# Minibinder mutants against a Pseudomonas Cro/CI family regulator

The target is a Cro/CI family transcriptional regulator from Pseudomonas.

Target sequence: MISENCGVADSIRLPLDEFARGRQDAAAKDLGVRQAAISKALRVGRTIFVTRHADGSCSAFEERPFPSQRVGGAA

Starting binder: SKYYENAEVFIQSLVKRGKNYYLTMFIKMGSLAMNMLARISEKDFKKYSLDRIIREGRYTAKEAAFSFMDEEDFNQ

Structure prediction before any mutation:
């Protein structure tokens, strides 16, 4: 894929707790998850950031420990 | 857990900065799109094979995304 130097619209990156403050149901819809997942992530203290892109879509970002705290999956 | 198995993990980069290696990954699981960053110490990077690092990275990304999505969302 040839990379293009298109102008990148400014993206706002917010911690999940700020992104979801007062709007957990909407935040869940923005991210394609259930509200309970938002509530759980905040309760356990996961450090997740959300970026709202120029086209209105949202992406989540999280740093994970290495090595993983669980053995490989059964697949 | 076929949704867990059907998740797509893309390795985006593995770069060294200072004494650490940073593995950046992107995962799609259902409607969820997440970026994951794993910081790997130089010691650990040299200790594990590249194949092992990628496998652990894929596992970590799937676990993070799955634990952020309720399992019920996948079984609908």

All structures and binding effects described here are computed predictions, not measurements.

## Strand 3 and the end of helix 3

The first mutant is L37R/D70F. On binder strand 3, L37 lies against target F61 and makes backbone hydrogen bonds with E62 and R64; on helix 3, D70 touches target R34. The mutant is predicted to hold the target far more loosely than the starting design, which remains the running best. No reliable bound structure emerges, so neither mutation can be singled out.

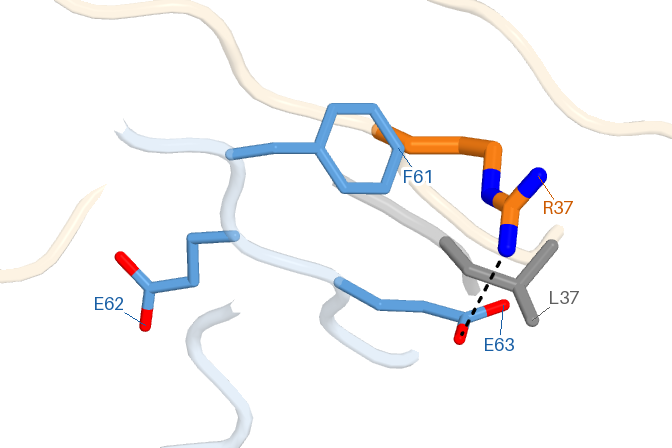
L37R beside target F61, E62 and E63, with the old side chain gray, the new one orange and target residues blue. The close-ups each come from a single predicted structure, whose polar contacts are dashed; the text follows the consensus of the predictions, so the two can differ.

N35P/L37R pairs the same arginine with a change at N35, which touches target F61 and hydrogen-bonds to the A60 and E62 backbone. Per the model, binding moves downward relative to the running best. The binder's placement is uncertain, but proline lacks a backbone NH and plausibly disrupts the strand pairing.

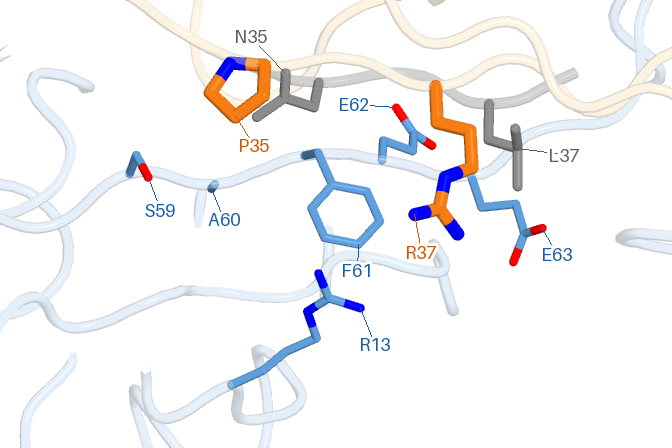
N35P/L37R with target R13 and S59 through E63.

E71G changes a binder loop residue that has no lasting contact with the target. It is predicted to make a far better binder and becomes the running best. The G71 backbone hydrogen-bonds to target K40, and binder M69 gains a backbone hydrogen bond with target R34, while N35 leaves target F61. Glycine's flexibility may let this segment settle against the target.

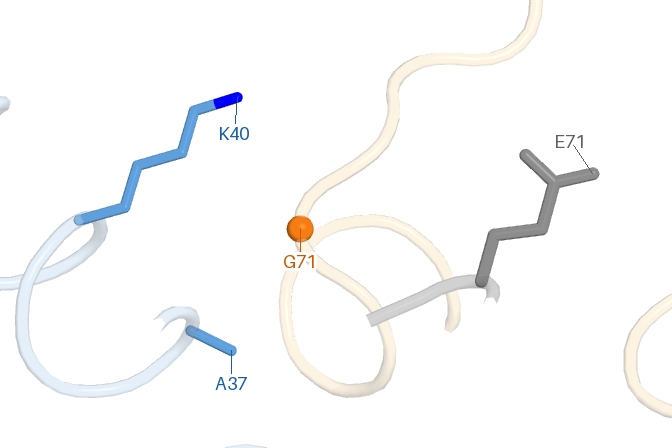
E71G near target A37 and K40, with the old binder laid onto the new pose.

## Helix 3

E63D shortens binder E63, which only grazes target R64 and S68 in the running best. The computed result is a large loss of binding, with no dependable pose. Such light contacts do not explain it, though aspartate's weaker preference for helices may contribute.

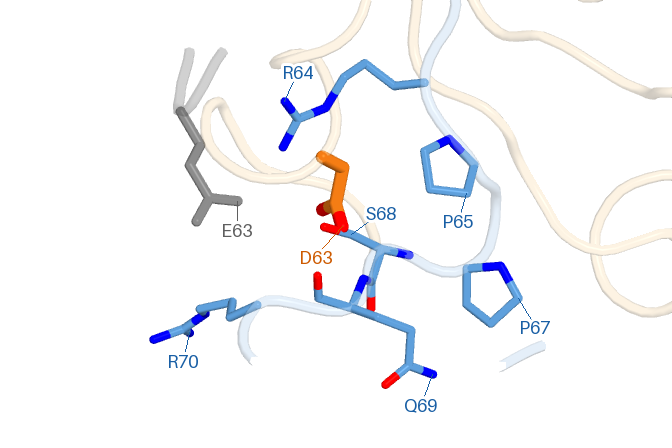
E63D laid onto the earlier design's pose, near target R64, S68 and R70.

L37R/E63P alters the same helix position along with L37, whose side chain rests on target F61 and E63. With both mutations in the sequence, expected affinity is far lower. The complex cannot be modelled with confidence. Proline could distort helix 3, but its effect is not isolated.

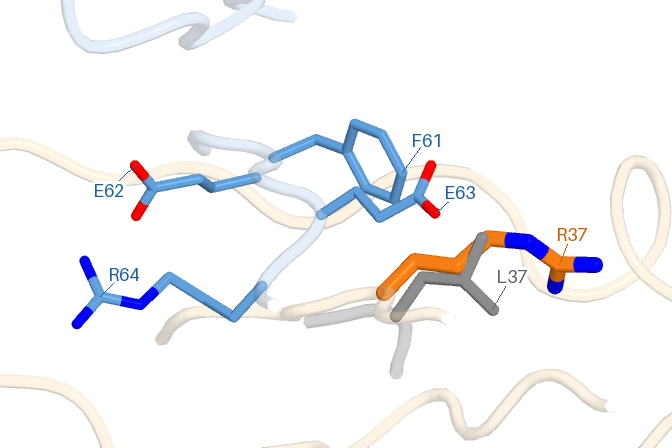
L37R beside target F61 through R64, with the mutant laid onto the earlier design's pose.

D70F alone replaces an aspartate that now forms a salt bridge with target R34. The modelled binder holds on about as tightly as the running best, and the mutation is not kept. F70 lies against R34, and binder R39 gains backbone hydrogen bonds with target R64 and F66. These contacts may offset the lost charge pair.

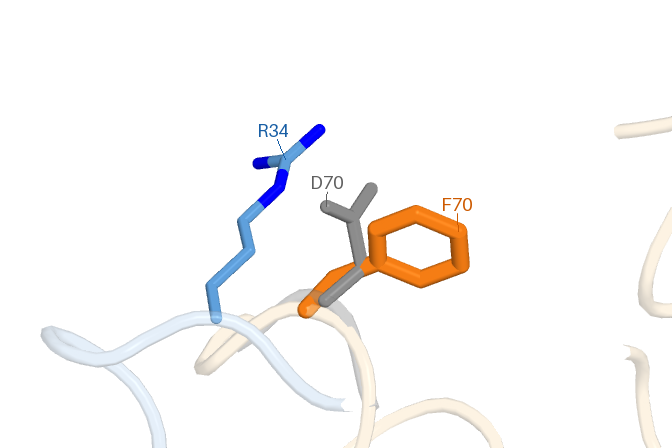
D70F next to target R34.

## Around the target's F61–F66 stretch

L37R/A38L changes L37, over target F61 and E63, and A38, which only brushes target R64 and F66. Predicted binding moves upward, and this mutant, still carrying E71G, becomes the running best.

R37 keeps leucine's contacts and adds a salt bridge with target E63, while L38 packs against target F66. Binder R39 gains backbone hydrogen bonds with target R64 and F66, and D44 meets target P67; binder T60 and A64 lose their packing with R64. Complementary charge and a larger hydrophobic side chain may both help, but their shares cannot be separated. The earlier losses with L37R probably depend on its partner mutations or the surrounding sequence.

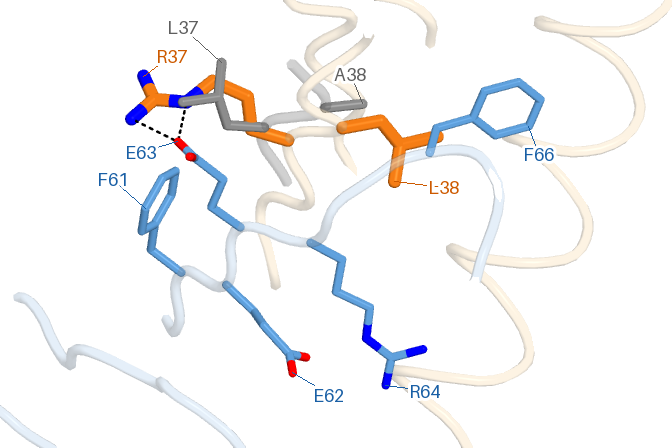
L37R/A38L with target F61 through R64 and F66.

I40V trims a methyl group from a binder side chain touching target F66. Against the running best, binding is predicted to be essentially unchanged, and I40 stays. Valine still reaches F66, suggesting that the methyl is dispensable. Elsewhere, binder Y22 meets target E63, and binder E63 loses a salt bridge with target R64.

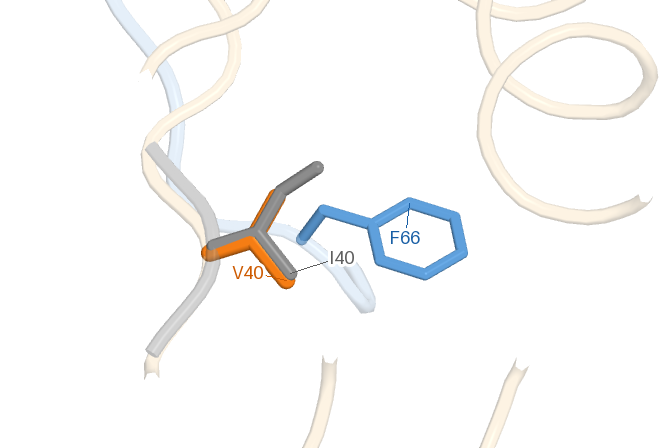
I40V beside target F66.

Y22W/M36Y enlarges two binder residues: Y22 on strand 2, which skims target E63, and M36 on strand 3, which sits against target E62 and R64. The prediction is a large loss relative to the running best. No trustworthy pose results, so crowding by the bulkier rings is only a guess.

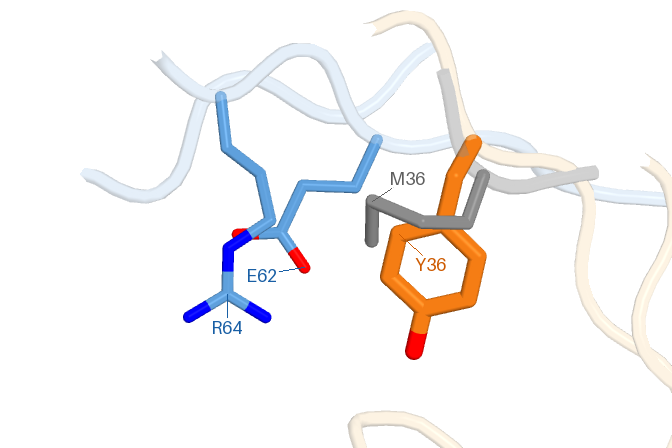
M36Y with target E62 and R64.

R37E reverses the charge of the binder residue paired with target E63. Once it is in the sequence, computed affinity is far lower. E37 retains the backbone hydrogen bonds and the contact with target F61, but puts a negative charge close to E63, making repulsion the likely cause. Packing also rearranges elsewhere, with binder L32 and D44 leaving target V33 and P67.

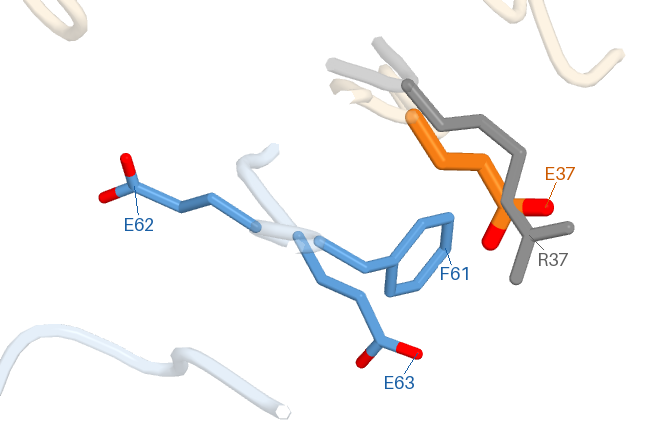
R37E beside target F61, E62 and E63.

## Along helix 3 and strand 3

S67W/G71W replaces binder S67, which hydrogen-bonds to target R46, and G71, which now lightly touches target A37 and K40. The binder is predicted to hold on far more loosely than the running best. W67 only grazes target F66, W71 finds no stable partner, and the pose shifts, taking binder I53 and E56 off F66 as L50 moves onto it. Tryptophan may be too bulky at one or both sites.

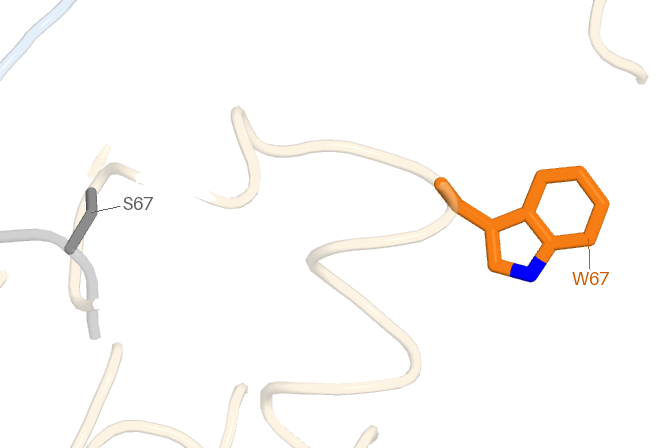
S67W, with the old binder laid onto the new pose and no target residue close enough to draw.

L38V/M69I changes binder L38, against target F66, and M69, whose backbone bonds to target R34. Per the model, binding moves sharply downward, and the binder has no well-defined placement. Valine may reach F66 poorly, or β-branched isoleucine may fit badly at the helix end; neither is tested alone.

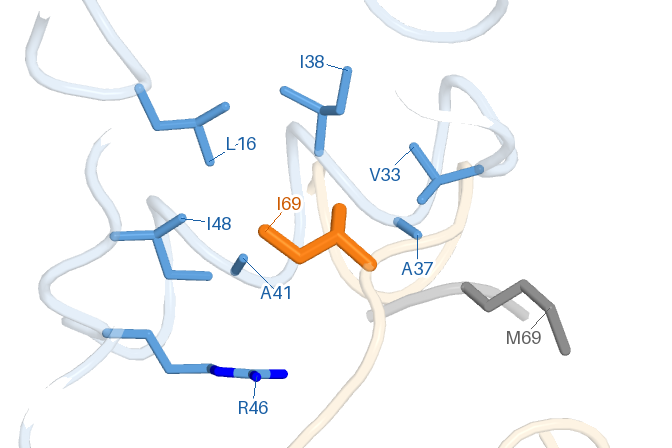
M69I laid onto the earlier design's pose, near target residues including V33, A37 and I38.

A33T/N35R alters two binder strand residues that pair through their backbones with target A60 and, for N35, E62. It is predicted to leave binding about the same and is not carried forward. The hydrogen bonds persist, T33 touches target S59 and R35 touches target F61, while binder E63 loses its salt bridge with target R64. The backbone seems to matter more here than added side-chain contact.

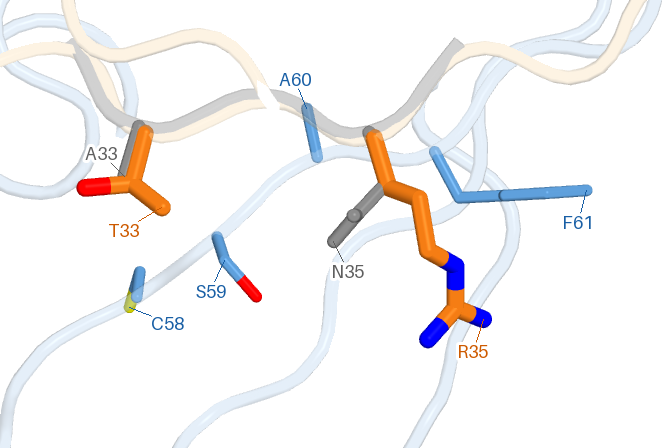
A33T/N35R along target C58 through F61.

R37K puts lysine in place of the arginine that lies over target F61 and forms a salt bridge with target E63. The computed result is parity with the running best, so R37 stays. K37 preserves the packing and backbone bonds without the salt bridge, suggesting that a long, positive side chain is enough.

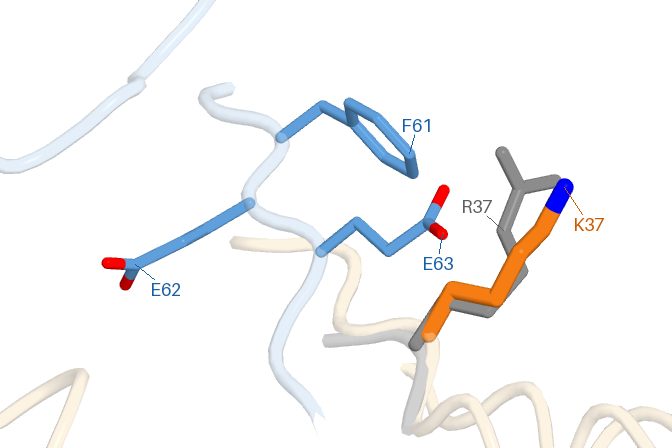
R37K beside target F61, E62 and E63.

D70Y replaces the binder's salt-bridge partner for target R34 with tyrosine. Expected affinity is roughly unchanged, and D70 is retained. Y70 rests against R34, and binder M69 gains contact with target V33. As with phenylalanine, ring packing appears to substitute for the charge pair.

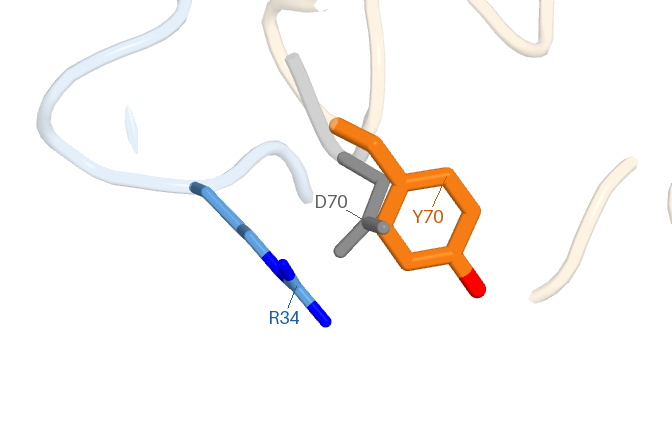
D70Y next to target R34.

L32K/S67G changes binder L32, which contacts target V33, and S67, the hydrogen-bond partner of target R46. The modelled grip is far looser than that of the running best. K32 hydrogen-bonds to the target G32 backbone, and G67 only brushes target R64. The pose shifts, separating binder A33 and M34 from target A60. Lost hydrophobic packing, the missing serine bond or a more flexible helix could each contribute.

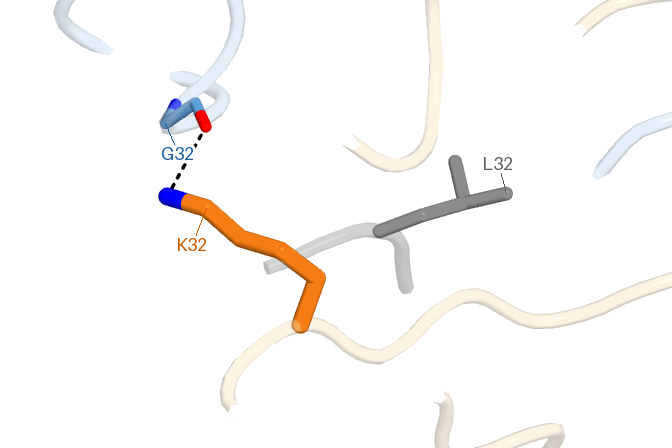
L32K near target G32, with the old binder laid onto the new pose.

## The whole interface

The best design overall is L37R/A38L/E71G. It is predicted to bind far better than the start, with a confidently modelled interface.

Final binder: SKYYENAEVFIQSLVKRGKNYYLTMFIKMGSLAMNMRLRISEKDFKKYSLDRIIREGRYTAKEAAFSFMDGEDFNQ

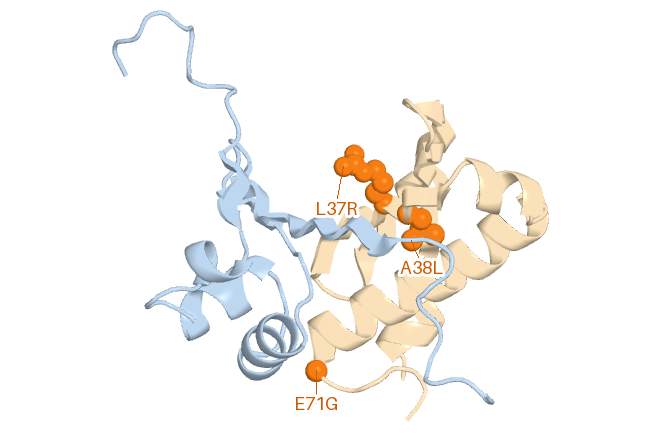
The final complex, with the target pale blue, the binder pale orange and the side chains changed by L37R/A38L/E71G as orange spheres.

The predictions favor a binder strand whose positions 33, 35, 37 and 39 pair with the target backbone from A60 to F66. Position 37 suits arginine or lysine beside target E63. Binder L38, isoleucine or valine at 40, Y48, I53 and E56 give target F66 a mostly hydrophobic seat, and L32 covers target V33.

On helix 3, binder F68, never varied here, sits among target L16, L31, V33, I38, A41 and I48. Around it, the predictions favor serine at 67 for target R46, aspartate or an aromatic ring at 70 for target R34, and glycine at 71.

The clearest things to avoid are a negative charge at binder position 37 and aspartate at binder position 63. Proline at 35 or 63, Y22W/M36Y, S67W/G71W, L38V/M69I and L32K/S67G are also predicted to weaken binding, though that evidence comes only from double mutants.